# Side-chain variants of a nanobody against a nematode LTD domain-containing protein

An arginine, with its long aliphatic stem and charged tip, stands out among the proline-containing loops and adjoining strands that form this site on a nematode LTD domain-containing protein. The binder is a 116-residue nanobody, numbered sequentially rather than by an antibody scheme.

Target sequence: MNLKTMRVVKGETSSRQSYQRSAKGNVSILEASPEGKYIVIENTHRSKEENIGEWKLKRRIDGKRDIVYTLPHNFVLRPMARLKIWARNQGGLHAPPDQLVYDGEESFGVGSNVHTILYNKEGEERAACIQRSSQTAA

Starting binder sequence: QLQLVESGGGLVQAGGSLRLSCTASGSTWYMGWFRQGPGKEREFVAVIDVEPGGAYYVDSVKGRFTISRDNAKNTLYLQMNSLKSEDTAVYYCAAMKDYAGGYKYWGKGTRVTVSS

This is the structural model for those sequences.
Amino acid sequence: MNLKTMRVVKGETSSRQSYQRSAKGNVSILEASPEGKYIVIENTHRSKEENIGEWKLKRRIDGKRDIVYTLPHNFVLRPMARLKIWARNQGGLHAPPDQLVYDGEESFGVGSNVHTILYNKEGEERAACIQRSSQTAA
Amino acid sequence: QLQLVESGGGLVQAGGSLRLSCTASGSTWYMGWFRQGPGKEREFVAVIDVEPGGAYYVDSVKGRFTISRDNAKNTLYLQMNSLKSEDTAVYYCAAMKDYAGGYKYWGKGTRVTVSS
Repeated sequence: MNLKTMRVVKGETSSRQSYQRSAKGNVSILEASPEGKYIVIENTHRSKEENIGEWKLKRRIDGKRDIVYTLPHNFVLRPMARLKIWARNQGGLHAPPDQLVYDGEESFGVGSNVHTILYNKEGEERAACIQRSSQTAA
Repeated sequence: QLQLVESGGGLVQAGGSLRLSCTASGSTWYMGWFRQGPGKEREFVAVIDVEPGGAYYVDSVKGRFTISRDNAKNTLYLQMNSLKSEDTAVYYCAAMKDYAGGYKYWGKGTRVTVSS
């Protein structure tokens, strides 16, 4: 597989938020709640598991505020599995391996230009979701 | 319908040990333990990936609790050592049959009381 190939997906949600998602491998950010409630990570490979332990999920709100979540040690995301990471007190249950609760904040933040990026243990970007509100330009 | 039956709860002095068991009536991908203490919300304790056997623990029990499984008997164990009064809770066995459903299957629970 060409390790330099990056997949890019663009679209629009019903809340008029445009997005661009990208990934350099099998782990992608499937969804980042526009209300800041949760983020969903997916292993898109049909047979290979991925150890995403200690990877970092960084969310930058309007270029000003950073929220960083570090995944647990030795966390394995099985083929085709999805992991939902909830902000605290948003109705999520901390129940590995399919749900985790970030105990730091009650929100992953809300903004007009939001970058959610997943870094591996070595600090290399592996996936991203860039979200923009259509109301910011008006 | 997957059924989960717990056993092994009881009264134990602080510093003591107990082993909980949970027998499943069918195959599972993940089996784990949750607990609910007096006046508290239910919390995750430990889970084991049935294949290849990796485990996750809540920080407060690391080094004291060990989760394991006997695949031939479809039985999950939780060995609880160095018990503390804050470990007092009803312990629930839970399972995932596939990744899409989450923890859908739950036992009725077994009570653990740790006296100080």

Every structure and binding outcome here comes from computation, not experiment.

At the start, target R78 meets binder Y30, D49 and E51. Target residues H94 to D98 lie against binder Y30, F34, F44, V47, Y56, M96 and Y103, while binder Y99 rests on target M80 and A81. Each trial mutates the parent sequence, meaning the best binder so far, and is compared with it.

## Trial 1: Position 99

Should Y to P at position 99 be adopted, the target is predicted to be held about equally tightly. Tyrosine packs against target M80 and A81, whereas proline only grazes A81, suggesting that the aromatic ring contributes little here. The parent sequence stays.

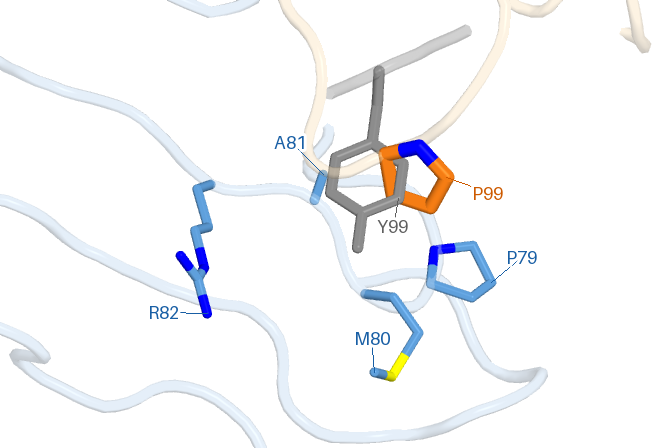
Y to P at binder position 99, with the old side chain in gray, the new one in orange and target P79, M80, A81 and R82 in blue. Here and below, any dashes link polar atoms that lie close in one sampled model; only those that persist from model to model count as bonds in the text.

## Trial 2: Position 29

The variant with W to A at position 29 is predicted to bind far more strongly. Tryptophan merely brushes target R78, and alanine has no lasting contact. Elsewhere, binder Y99 gains packing against target P79, and binder Y103 against target D98. Removing the bulky ring may let the binder settle better, although the local contacts do not explain so large a gain. The mutation is carried forward.

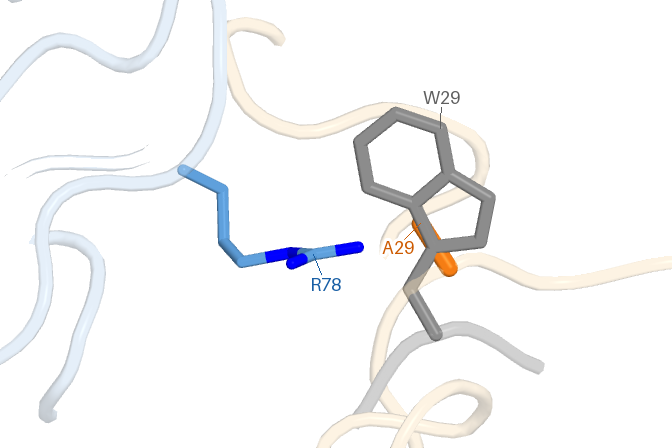
W to A at binder position 29, beside target R78.

## Trial 3: Positions 99 and 100

With Y to V at position 99 and A to R at position 100, modelled binding surpasses that of the parent sequence. Valine keeps tyrosine's packing against target R78 and A81 but loses its hydrogen bond to R78 and its contact with P79. Where alanine hardly reaches target M80 and R82, arginine forms a salt bridge with target E42, hydrogen-bonds to the M80 backbone and lies against R82 despite their like charges.

Binder V47 also gains contact with target P96, and binder M96 and Y103 with target P97, while Y103 leaves target D98. The new polar contacts plausibly outweigh the repulsion, but this trial cannot apportion credit. Both mutations are kept.

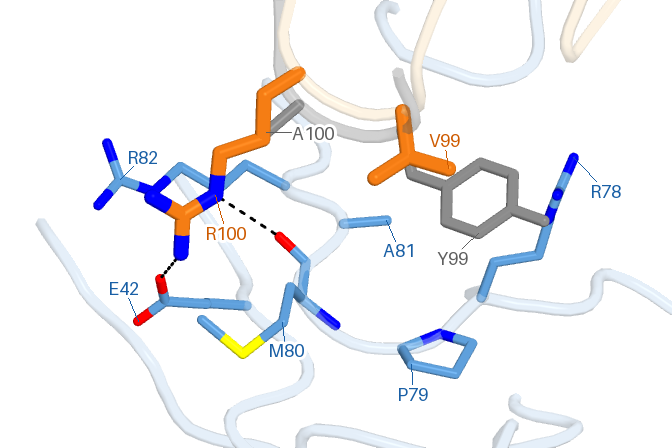
Y to V at binder position 99 and A to R at position 100, with target E42 and R78 through R82.

## Trial 4: Positions 54 and 99

If G to V at position 54 and V to A at position 99 are applied, binding is expected to stay roughly flat. Binder V54 skims target N74 and V76, where glycine has no stable contact, and binder A99 still meets target R78 and A81. A methyl group appears sufficient for that packing. Neither mutation is retained.

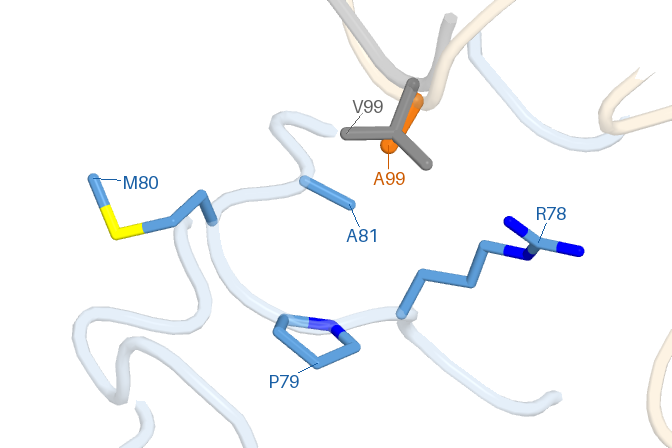
V to A at binder position 99, with target R78, P79, M80 and A81.

## Trial 5: Position 30

In the event of Y to H at position 30, predicted affinity decreases sharply. Tyrosine rests against target R78 and P97, linking two loops of the site, whereas the histidine variant cannot be placed reliably. The smaller, more polar ring may be unable to span them. The parent sequence stands.

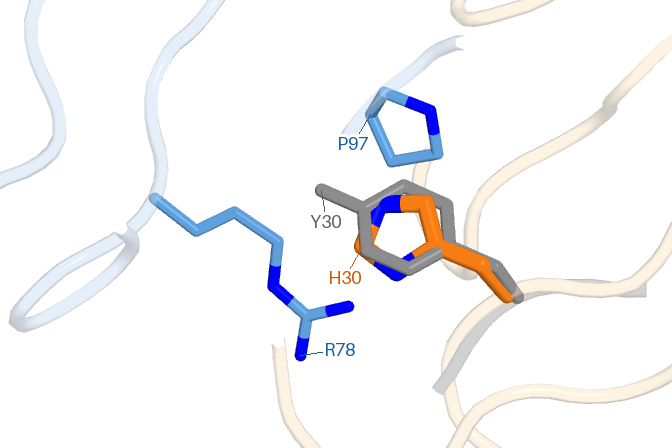
Y to H at binder position 30, overlaid on the parent's pose with target R78 and P97.

## Trial 6: Position 52

Should P to E at position 52 be adopted, the computed hold on the target is about the same. Proline makes no persistent contact, while glutamate sits near the similarly charged target E49. Binder E51 gains a salt bridge with target R78, which may offset that repulsion. The mutation is not kept.

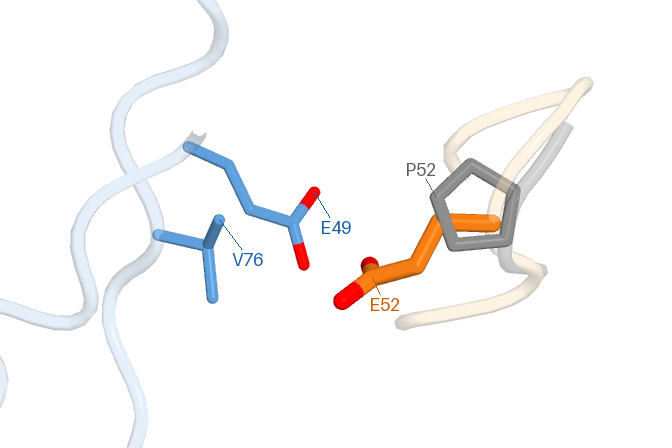
P to E at binder position 52, with target E49 and V76.

## Trial 7: Position 100

The variant with R to Q at position 100 is predicted to bind far more weakly. Arginine engages target E42, M80 and R82, but with glutamine no dependable binding arrangement emerges. Glutamine can donate hydrogen bonds yet is shorter and neutral, so charge, reach or both probably matter. Arginine stays.

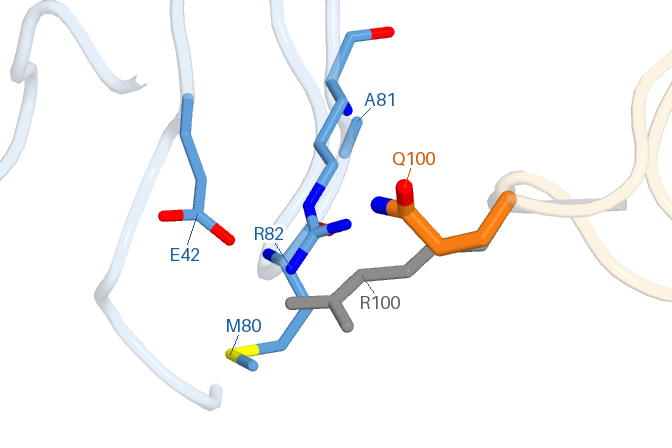
R to Q at binder position 100, superimposed on the parent's pose with target E42, M80, A81 and R82.

## Trial 8: Positions 96 and 100

With M to K at position 96 and R to G at position 100, modelled binding trails far behind that of the parent sequence. Methionine lies against target P97 and D98, and arginine pairs with target E42; the variant's placement is too uncertain to assign contacts. Given trial 7, losing arginine could suffice, leaving the effect of lysine unknown. Both mutations are dropped.

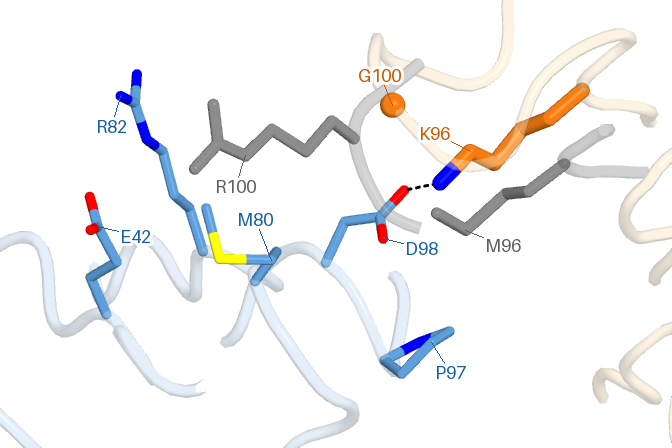
M to K at binder position 96 and R to G at position 100, with target E42, M80, R82, P97 and D98.

## Trial 9: Position 56

If Y to K at position 56 is applied, binding is expected to go down steeply. Tyrosine packs against target F75 and P96 and hydrogen-bonds to the backbone of target V76. Lysine makes only glancing contact with target H73, N74 and F75. A flexible, charged chain seems a poor substitute for a ring on this nonpolar patch. Tyrosine is retained.

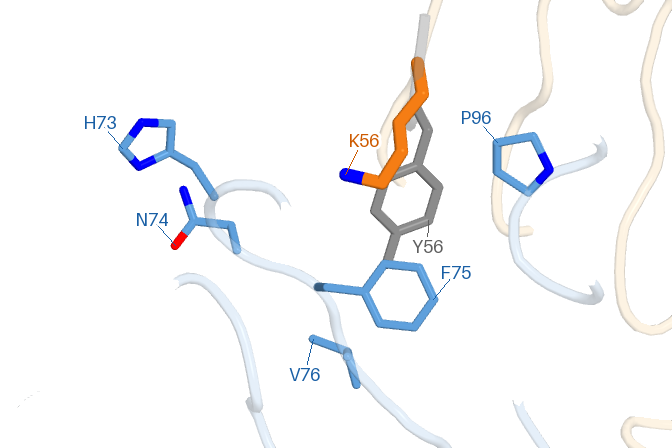
Y to K at binder position 56, with target H73 through V76 and P96.

## Trial 10: Position 52

In the event of P to L at position 52, predicted affinity increases. Unlike proline, leucine packs against target E49 and R78, presumably along their aliphatic stems. Binder E51 again gains a salt bridge with target R78. That bridge also forms in trial 6 without a net benefit, so the difference probably lies in added packing free of charge repulsion. Leucine joins the parent sequence.

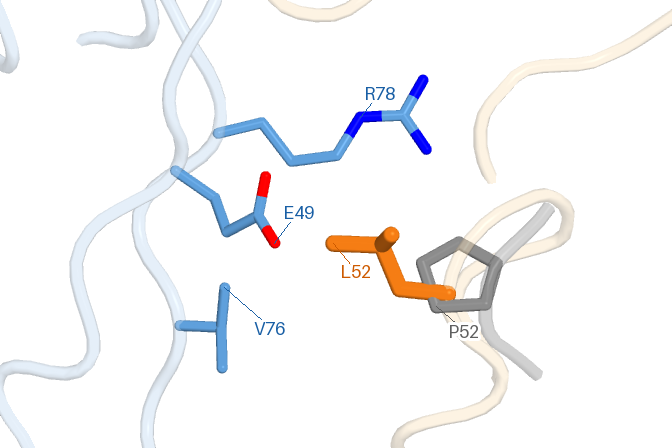
P to L at binder position 52, with target E49, V76 and R78.

## Trial 11: Positions 30 and 56

Should Y to K at position 30 and Y to I at position 56 be adopted, the target is predicted to be held far more weakly. The two tyrosines together contact target F75, V76, R78, P96 and P97, and without them the model finds no convincing complex. Both positions are sensitive in earlier trials, so neither mutation can be blamed alone. Neither is kept.

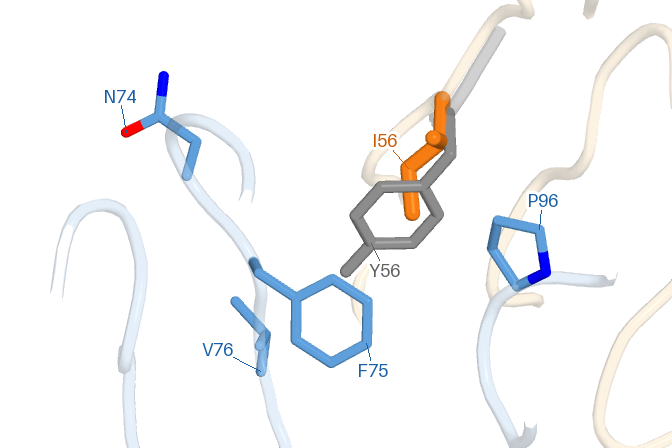
Y to I at binder position 56, overlaid on the parent's pose with target N74, F75, V76 and P96.

## Trial 12: Position 103

The variant with Y to D at position 103 is computed to bind much more weakly. Tyrosine covers target A95, P96 and P97 and hydrogen-bonds to the P96 backbone; the aspartate variant has no trustworthy placement. A short carboxylate likely offers little to the proline rings and cannot replace the hydroxyl as a donor. The parent sequence is unchanged.

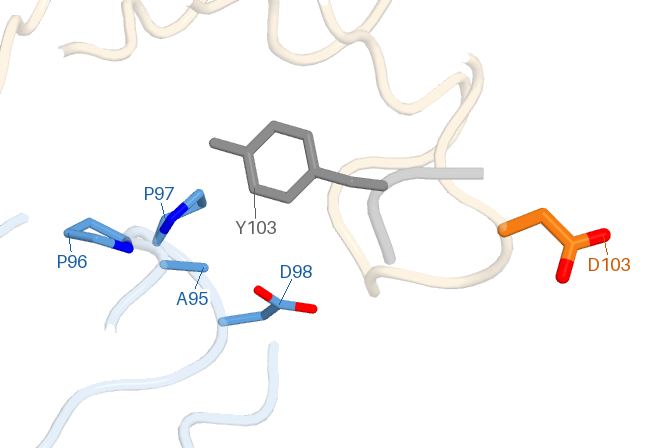
Y to D at binder position 103, superimposed on the parent's pose with target A95 through D98.

## Trial 13: Positions 99 and 100

With V to S at position 99 and R to K at position 100, modelled binding trails that of the parent sequence. Serine keeps contact with target R78 but not A81. Lysine rests on target M80, lacking arginine's backbone hydrogen bond and its contacts with target E42 and R82. Binder D49 and L52 also lose packing against target R78, although binder Y30 gains a hydrogen bond to it. Positive charge alone seems insufficient at position 100, but serine may share responsibility. Both mutations are discarded.

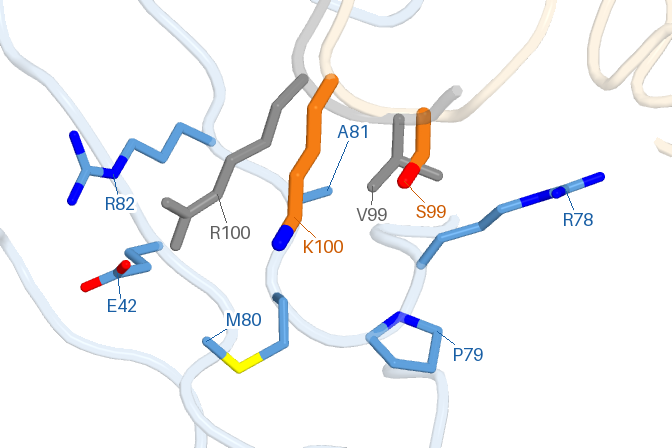
V to S at binder position 99 and R to K at position 100, with target E42 and R78 through R82.

## Trial 14: Position 56

If Y to N at position 56 is applied, binding is expected to fall a long way. Asparagine keeps none of tyrosine's contacts with target F75, V76 and P96. The binder shifts, and its L52 no longer packs against target R78. Together with trial 9, this suggests that the tyrosine helps set the binder's orientation. It stays in the parent sequence.

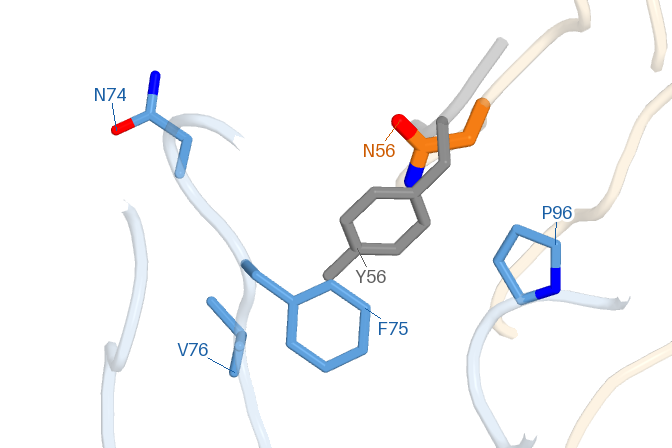
Y to N at binder position 56, with target N74, F75, V76 and P96.

## Trial 15: Position 54

In the event of G to V at position 54, predicted affinity stays essentially put. As in trial 4, valine adds only a light touch on target N74 and V76, apparently too peripheral to matter. Glycine remains.

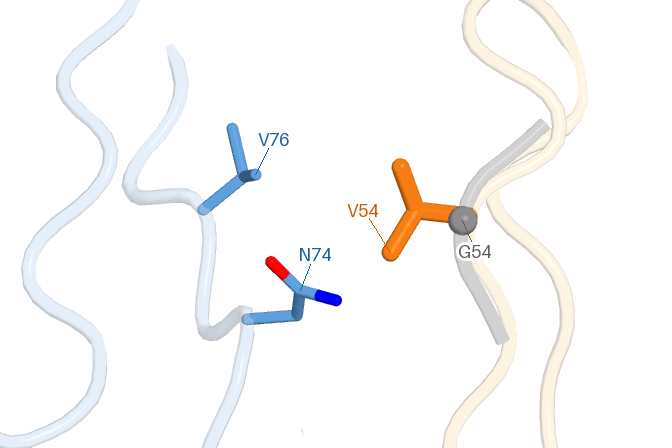
G to V at binder position 54, with target N74 and V76.

## Trial 16: Position 99

Should V to N at position 99 be adopted, the target is predicted to be held about as tightly. Asparagine preserves the packing against target R78 and A81 and adds a hydrogen bond to the backbone of target P79. That bond may only repay the cost of removing water from the amide. Valine is kept.

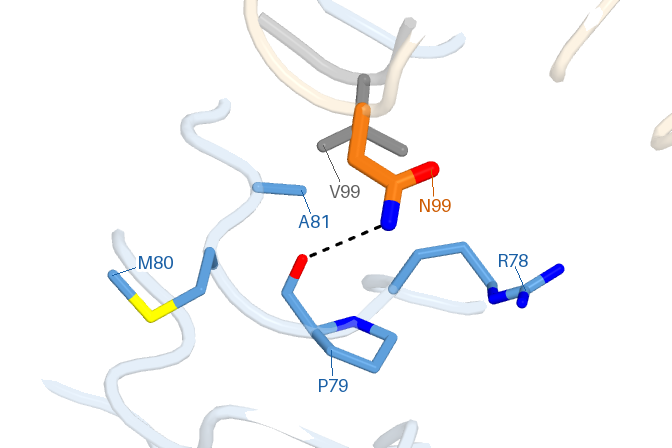
V to N at binder position 99, with target R78, P79, M80 and A81.

## The final design and what the target wants

The best design carries W to A at position 29, P to L at position 52, Y to V at position 99 and A to R at position 100. Its interface is modelled with confidence, and it is predicted to bind far better than the starting sequence.

Final binder sequence: QLQLVESGGGLVQAGGSLRLSCTASGSTAYMGWFRQGPGKEREFVAVIDVELGGAYYVDSVKGRFTISRDNAKNTLYLQMNSLKSEDTAVYYCAAMKDVRGGYKYWGKGTRVTVSS

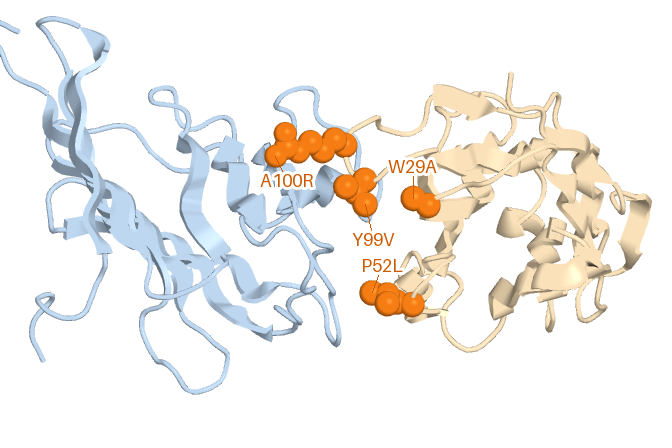
The whole final complex, with the target in pale blue, the binder in pale orange and side chains that differ from the start as orange spheres.

The predictions favor tyrosines at binder positions 30, 56 and 103, with their rings against target P96 or P97 and the latter two hydrogen-bonded to the target backbone. They also favor arginine at position 100, which reaches both target E42 and the backbone of target M80. Around target R78, they favor nonpolar leucine at position 52, beside salt bridges from binder D49 and E51. Those two acids, like the packing residues F34, F44, V47 and M96 of the binder, are never varied alone, so their roles rest on modelled contacts.

Position 29 fares much better with small alanine than with tryptophan, position 54 accepts glycine or valine, and position 99 tolerates varied side chains. The predictions weigh against trading the three tyrosines for smaller polar or charged residues, and against shortening or neutralizing the arginine at position 100.